Researcher: The target is a DUF397 domain-containing protein from Pseudonocardia: MPDAAVPAADRPAWRTSSHSAGGACVEVAPGPRGVLVRDSKDRGLGPMLQLDHTAWRELLAAAASRRTGAVGGLRIAQGVRRTLHAGAQVVTFWHVSMAGLTLHYTDAEWAAFALGVREGEFEFAPAV

The starting minibinder is: SLEKEIYELYSKLQKRMYKNKVSDELFEIAFDVVVEFRYGYRDKGDEEKMKKVIEILKKLYEKIQ

Backbone model:
């Protein structure tokens, strides 16, 4: 019964899009003052963004529209095309930055997240 | 592990790059190094290449004031 008394803030409820195949990459959870965002490919070892509610709403809107944007400290950008070393695969990346930390998602990974957003999979309790 | 060290170095590097407002070129160099780790060397278990990534990230970090 140790986990029954643990506040939600101590154990983030990480969620990924149901449209992500196998290794879901955009991973989000409610946090103390907004939403936490990380990359599940990092297995908990990589950067974790803390988005306030305004930034979270912009992230959702930008993802749903597949657009770039910047609001406050949040920045969403699309990088140039890359050829991945093994297999000569051409990939476009999305960069999601907050407070000096940047997450990098392939276009396919970002698209799966965007689909989940459009389907309402990331509607947490109203921030307001 | 080599994976953990890479993530720790990259997070530190990102924060230093942000505080020092480094050029887009430096950001792209660091990103290119990490993407090759993430989508290539890590999945293949290529420890030699992962050690090289660590060396590059350390050098980039030390060059930024």
């Amino acid at each position: 019964m140790p986990d029954a008394a643990v506040p939600a803030a101590d154990r983030p409820a990480w969620r990924t899009s149901s449209h992500s195949a196998g290794g879901a990459c955009v991973e989000v959870a409610p946090g103390p003052r907004g939403v936490l965002v990380r990359d599940s490919k990092d297995r908990g070892l990589g950067p974790m963004l803390q988005l306030d509610h305004t930034a979270w709403r912009e992230l959702l809107a930008a993802a749903a529209s597949r657009r770039t944007g910047a609001v406050g400290g949040l920045r969403i950008a699309q990088g140039v095309r890359r050829t991945l070393h093994a297999g000569a695969q051409v990939v476009t990346f999305w960069h999601v930055s907050m407070a000096g930390l940047t997450l990098h998602y392939t276009d396919a990974e970002w698209a799966a997240f965007a689909l989940g957003v459009r389907e309402g999979e990331f509607e947490f309790a109203p921030a307001v | 592990s080599l994976e953990k060290e890479i993530y720790e170095l990259y997070s530190k590097l990102q924060k230093r790059m942000y505080k020092n407002k480094v050029s887009d070129e430096l950001f792209e160099i660091a990103f290119d190094v990490v993407v090759e780790f993430r989508y290539g060397y890590r999945d293949k278990g290529d420890e030699e290449k992962m050690k090289k990534v660590i060396e590059i990230l350390k050098k980039l970090y030390e060059k930024i004031q």

Modeller: Every structure and outcome here comes from a computational prediction, not from a measurement.

Researcher: What does R42G do in the binder's second helix?

Modeller: It is predicted to be harmful. The arginine hydrogen-bonds to the backbone of target K41, despite lying near the like-charged R43. The mutant cannot be placed reliably on the target, so I can only infer that glycine costs that bond or loosens the helix.

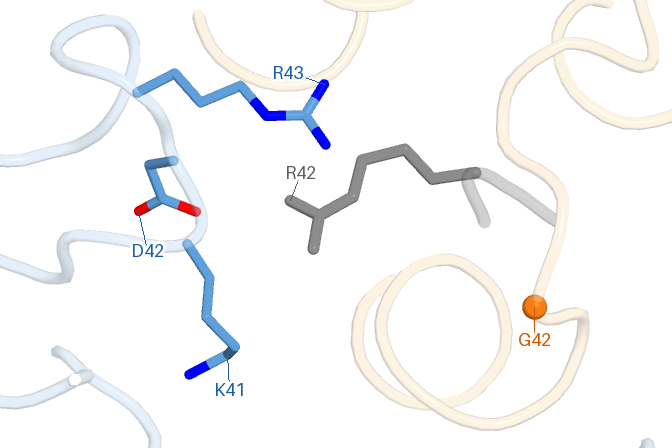
R42G overlaid on the earlier pose near target K41, D42 and R43, with the old side chain gray, the new one orange and target residues blue. Dashes in these pictures mark polar contacts in a single prediction; the description keeps to bonds found in a majority of the models.

Researcher: And Y18F, in the first helix?

Modeller: The replacement is predicted to be harmless, with no gain either. Both rings rest against target G100, so the hydroxyl appears dispensable. We keep the starting design.

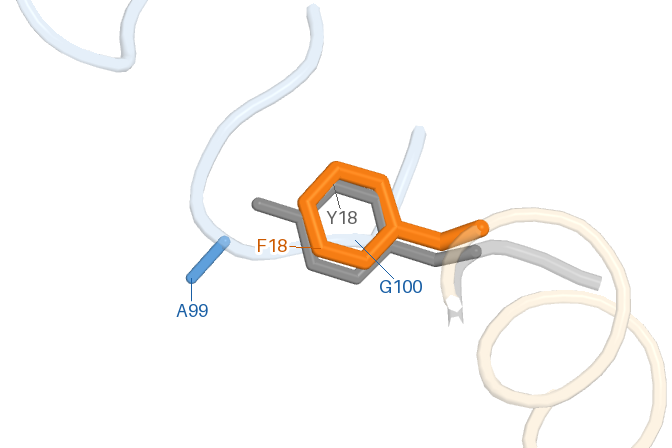
Y18F beside target A99 and G100.

Researcher: How does Y41N fare in the second helix?

Modeller: Predicted affinity decreases. The tyrosine only grazes target H85, whereas asparagine makes a backbone hydrogen bond with it. However, binder Y7 loses its hydrogen bond to target D42, and binder R42 its bond to target K41. Those losses may outweigh the new contact.

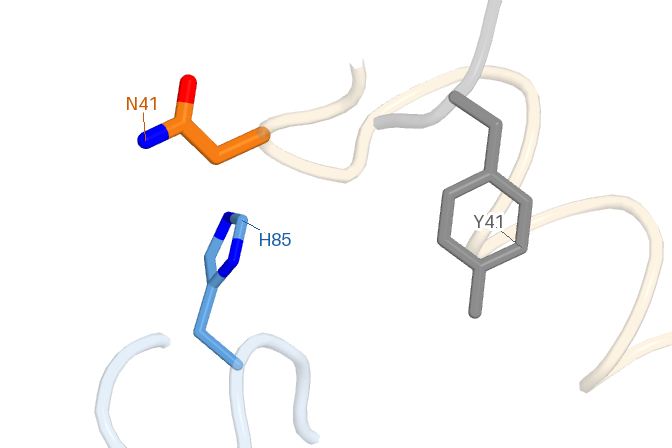
Y41N near target H85, with the old binder overlaid on the new pose.

Researcher: What about Y10F together with R38F?

Modeller: That is a large predicted loss. Binder Y10 lies against target H104 and hydrogen-bonds to it, while binder R38 forms salt bridges with target D39 and D42. Phenylalanine can supply neither polar interaction, but the mutant has no trustworthy pose, and the replacements cannot be judged separately.

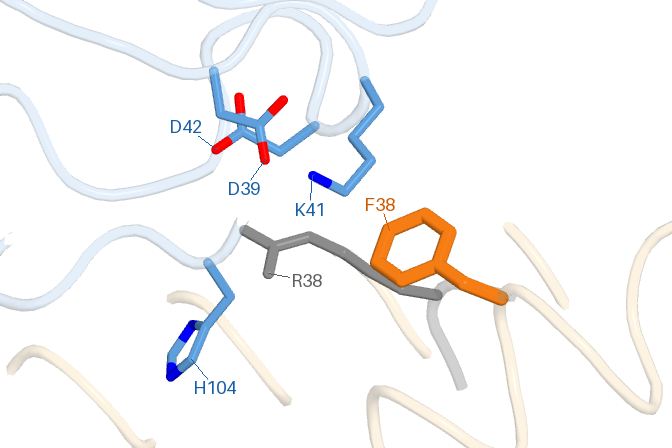
R38F with target D39, K41, D42 and H104.

Researcher: Next are F31H and D32Y, neighbours on the second helix.

Modeller: The pair is predicted to be harmful. F31 nestles among target R82, F93, H95 and H104, and the smaller, more polar histidine retains only F93 and H104. Tyrosine at 32 gives up a salt bridge to R82 and finds no lasting partner. Either change could be responsible.

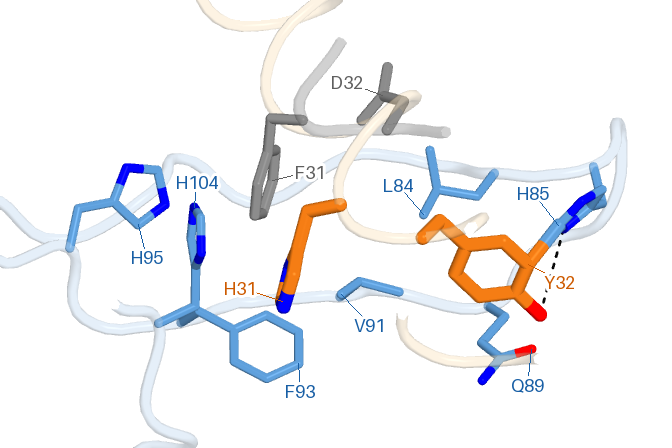
F31H and D32Y with target residues including F93, H95 and H104.

Researcher: What happens with G40E?

Modeller: It brings a large predicted gain and becomes the working design. Glycine makes no lasting target contact, while glutamate reaches the backbone of target H85 and hydrogen-bonds to it. Elsewhere, binder D24 gains a salt bridge to target R75, and binder E28 gains hydrogen bonds with R82 and H95. Replacing a flexible glycine may also steady the helix.

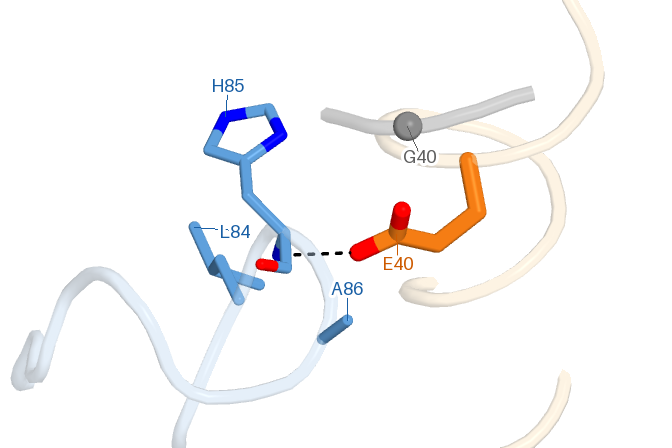
G40E beside target L84, H85 and A86.

Researcher: From there, what do Y39F and E40D do?

Modeller: Predicted affinity decreases sharply. Phenylalanine keeps the tyrosine's contacts with target L84 and F93 and adds K41 and T106. Aspartate, shorter than glutamate, only brushes H85, and the links from binder D24 to R75 and E28 to H95 disappear. Insufficient reach at 40 is plausible, though the pair does not isolate it.

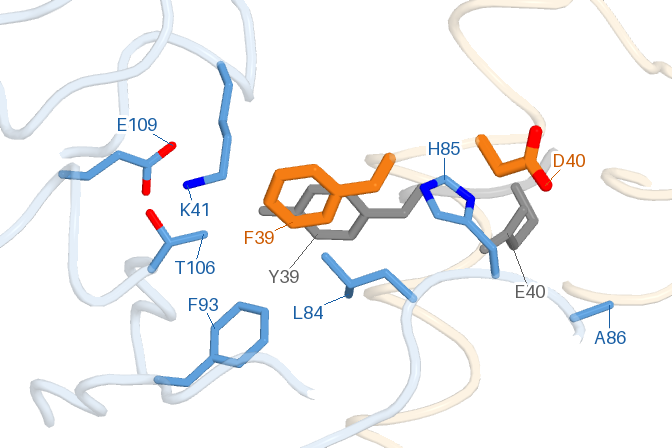
Y39F and E40D with target residues including L84, H85, F93 and T106.

Researcher: And E28F, earlier in that helix?

Modeller: It is predicted to be very harmful. The glutamate forms a salt bridge with target R82 and a hydrogen bond with H95. Phenylalanine trades these for contact with target V80, and the D24 bridge to R75 also goes. This spot seems to favor a carboxylate over hydrophobic bulk.

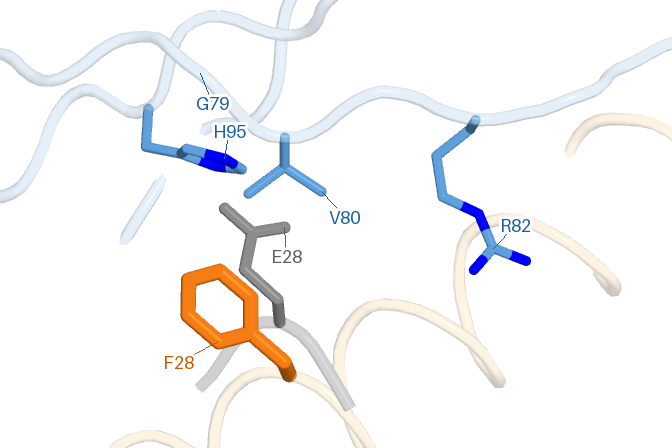
E28F among target G79, V80, R82 and H95.

Researcher: Suppose Y18F is combined with V35L.

Modeller: Predicted affinity increases, and both replacements enter the working design. Valine touches only target F93, whereas the longer leucine also reaches R82 and L84. F18 stays against target G100. Since Y18F alone was neutral in the starting design, better filling of the hydrophobic patch by leucine is the likelier cause.

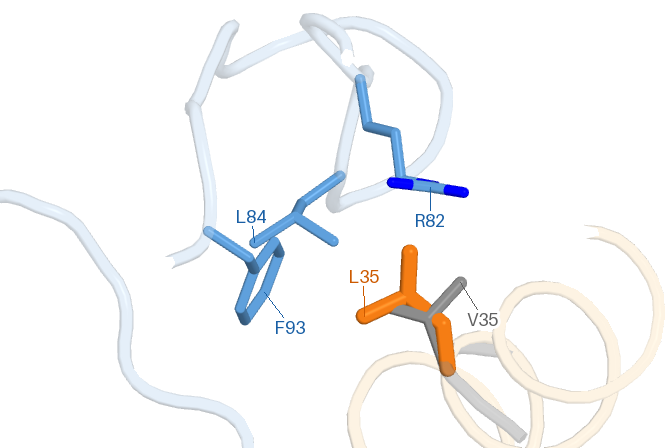
V35L against target R82, L84 and F93.

Researcher: What about Q14R, in the first helix?

Modeller: The result is a large predicted loss. Glutamine lies along target L101 and T102 and hydrogen-bonds to the T102 backbone. A neutral amide suits the edge of a strand, and a longer, charged arginine may not fit there. That remains an inference, because the mutant's placement is uncertain.

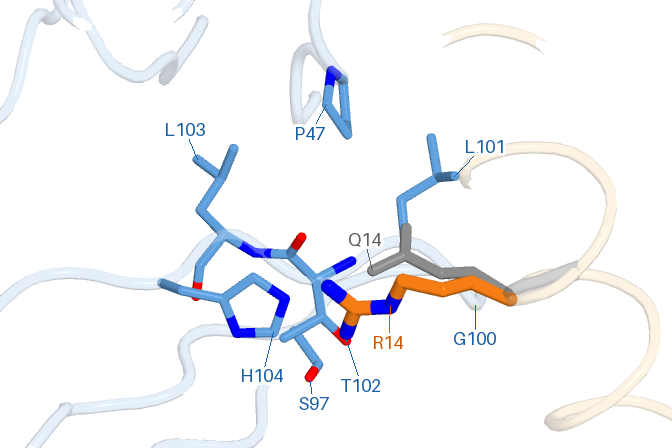
Q14R overlaid on the earlier pose near target L101, T102 and H104.

Researcher: How do F18K and E40S fare together?

Modeller: They are predicted to be very harmful. Lysine removes the ring that covers target G100, and serine is probably too short to reproduce glutamate's bond to the H85 backbone. No dependable pose emerges, so I cannot apportion the loss.

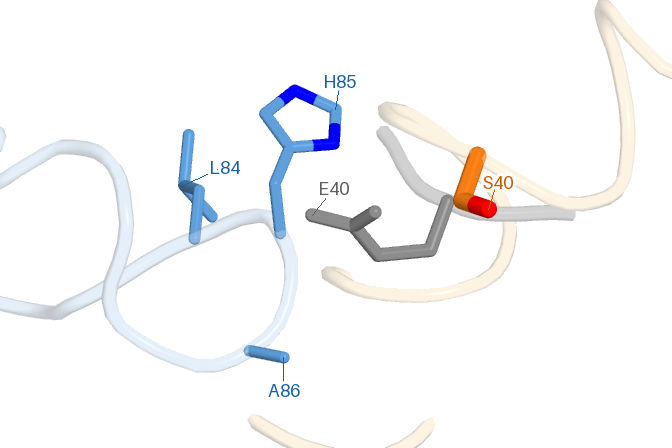
E40S near target L84, H85 and A86.

Researcher: And S11I with V34F, one on each helix?

Modeller: This mutant is predicted to be helpful and becomes the working design. Serine only skims target P47 and L101, while isoleucine settles against the loop at G46 and P47. V34 has no persistent partner, but phenylalanine reaches target H104. Both add nonpolar contact, and either or both may supply the gain.

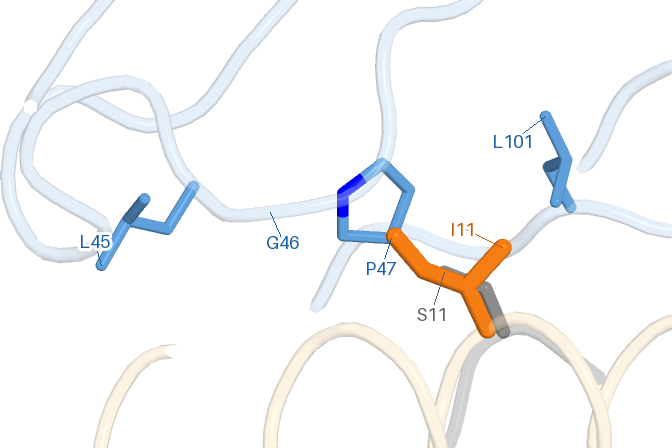
S11I beside target L45, G46, P47 and L101.

Researcher: What does L35F do to that design?

Modeller: Predicted affinity decreases. Leucine touches target L84 and F93, but phenylalanine keeps only F93, and binder E40 loses its bond to the H85 backbone. The rigid ring may be too bulky here, shifting the neighbouring part of the helix.

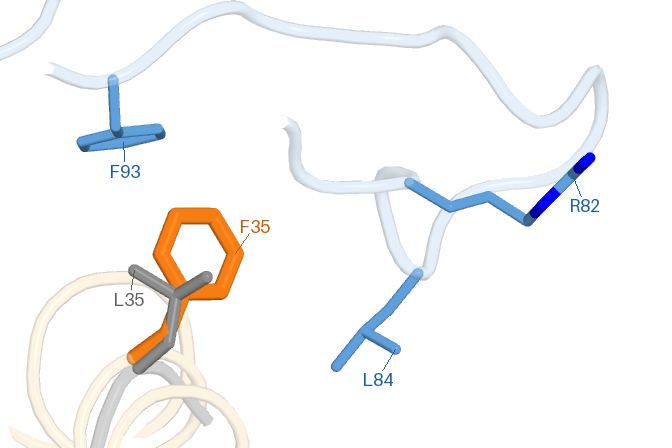
L35F with target R82, L84 and F93.

Researcher: Next, Y7N and Y10N in the first helix.

Modeller: Together they give a large predicted loss. Y7 hydrogen-bonds to target D42 and covers L45 and G46, while asparagine retains only L45. N10 no longer engages target H104, and binder F34 loses that residue too. The short amides apparently cannot replace the rings' reach and surface, although their separate costs are unknown.

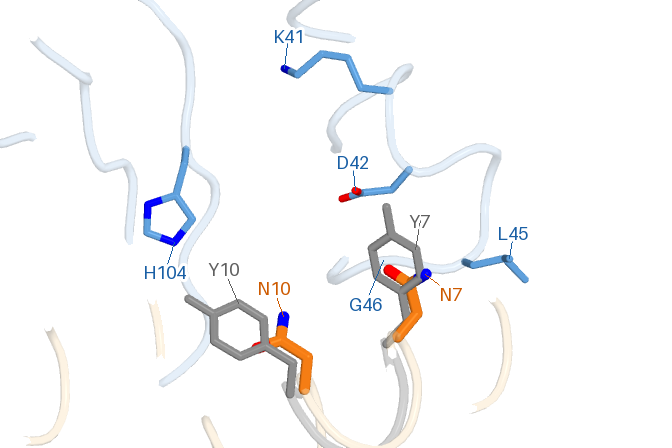
Y7N and Y10N with target K41, D42, L45, G46 and H104.

Researcher: What if I11N accompanies L35F?

Modeller: Predicted affinity decreases steeply. Asparagine only grazes the target's G46 and P47 loop, where isoleucine sat snugly. F35 here contacts target R82, L84 and F93, so its contacts do not explain the drop. L35F alone costs less, which suggests that a polar residue at 11 adds to the damage.

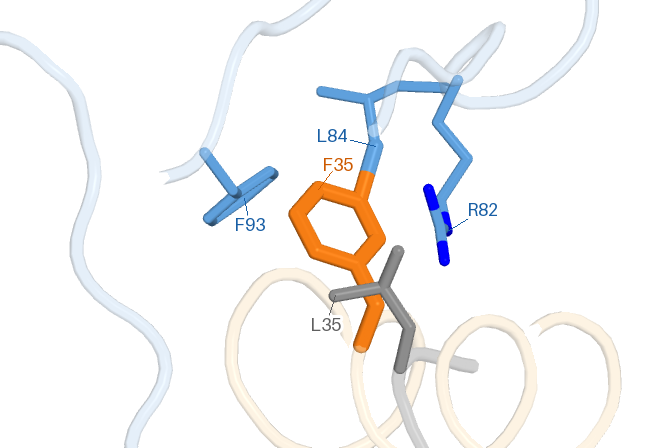
L35F against target R82, L84 and F93 in the double mutant.

Researcher: And D32Y by itself?

Modeller: It is predicted to be harmless, and the working design stays as it is. The salt bridge to target R82 gives way to a ring lying against that arginine. The bridge therefore seems replaceable, which points toward F31H in the earlier pair, although that mutant had a different background.

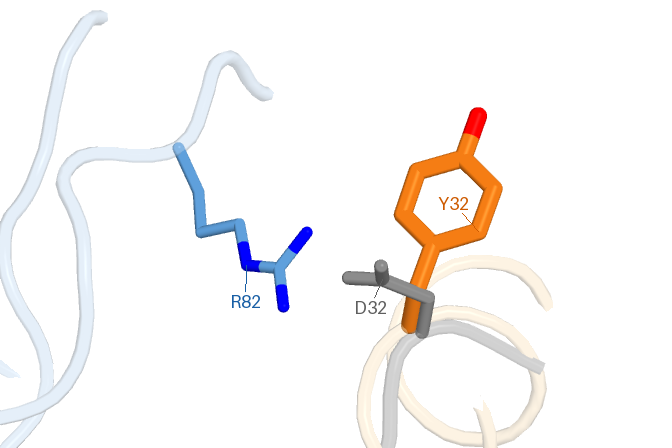
D32Y beside target R82.

Researcher: How about Y10T with R42E?

Modeller: That combination is predicted to be very harmful. Threonine loses the tyrosine's hold on target H104. Glutamate removes the like-charge pairing with target R43, but also loses the hydrogen bond to the K41 backbone. Farther away, binder E28 loses its salt bridge to R82. Any electrostatic relief seems outweighed, though neither replacement is isolated.

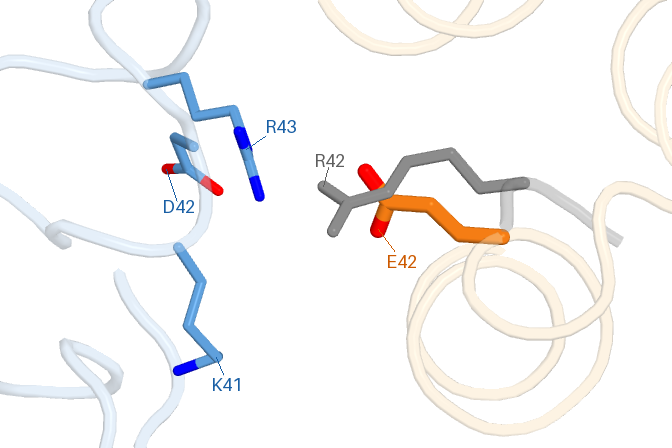
R42E near target K41, D42 and R43.

Researcher: What does the charge reversal K15E do?

Modeller: Predicted affinity is essentially unchanged, so K15 stays. Lysine and glutamate both lean on target L101, suggesting that the side chain's aliphatic stretch matters more than the charge at its tip.

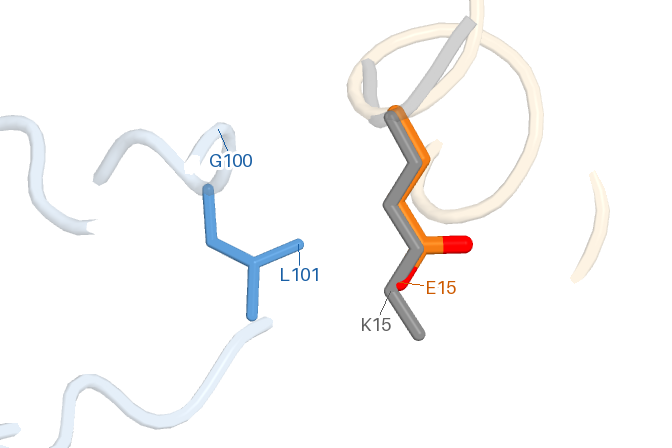
K15E beside target G100 and L101.

Researcher: And F27Y with Y39I, in the second helix?

Modeller: The pair is predicted to be harmless but offers no gain, so it is not kept. Y27 loses phenylalanine's contacts with target H95 and T102, and I39 holds L84 but not F93. Binder Y10 also loses its hydrogen bond to H104. The contacts do not explain why so much is tolerated.

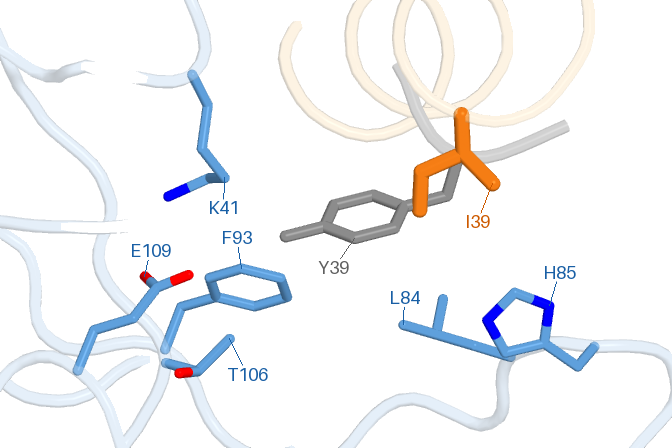
Y39I with target residues including L84, H85 and F93.

Researcher: Which design comes out best overall?

Modeller: The one carrying S11I, Y18F, V34F, V35L and G40E, with a large predicted gain over the start and a confidently modelled interface: SLEKEIYELYIKLQKRMFKNKVSDELFEIAFDVFLEFRYEYRDKGDEEKMKKVIEILKKLYEKIQ

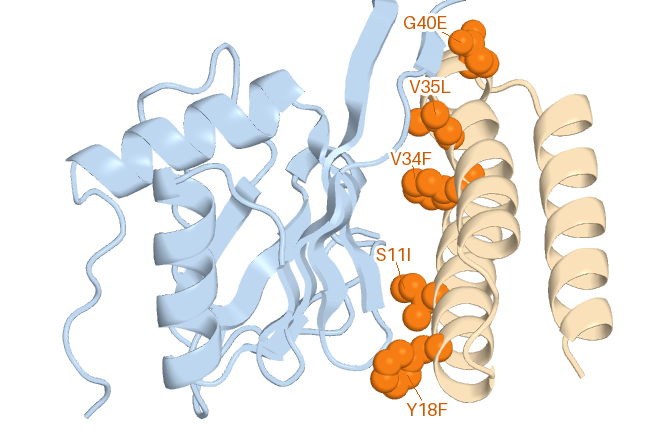
The final complex, with the target pale blue, the binder pale orange and side chains that differ from the start as orange spheres.

Researcher: What does this target want from a binder?

Modeller: The predictions favor a hydrophobic core with well-placed polar anchors. On the binder's second helix, aromatic F31 and F34 and medium-sized L35 cover the target strands around L84, F93, H95 and H104. Glutamate at 28 engages target R82 and H95, glutamate at 40 reaches the H85 backbone, and arginine at 42 bonds to the K41 backbone.

On the first helix, they favor tyrosines at 7 and 10 facing target D42 and H104, nonpolar I11 against G46 and P47, and glutamine at 14 for the T102 backbone. Some evidence, notably for binder positions 7, 10, 31 and 34, comes only from paired replacements. Positions 15, 18, 27, 32 and 39 tolerate certain changes.

The predictions argue against phenylalanine at 28 or 35, arginine at 14, asparagine at 41 and glycine at 42, and, less certainly, against shortening the side chains at 7, 10 and 40 or making 11 polar.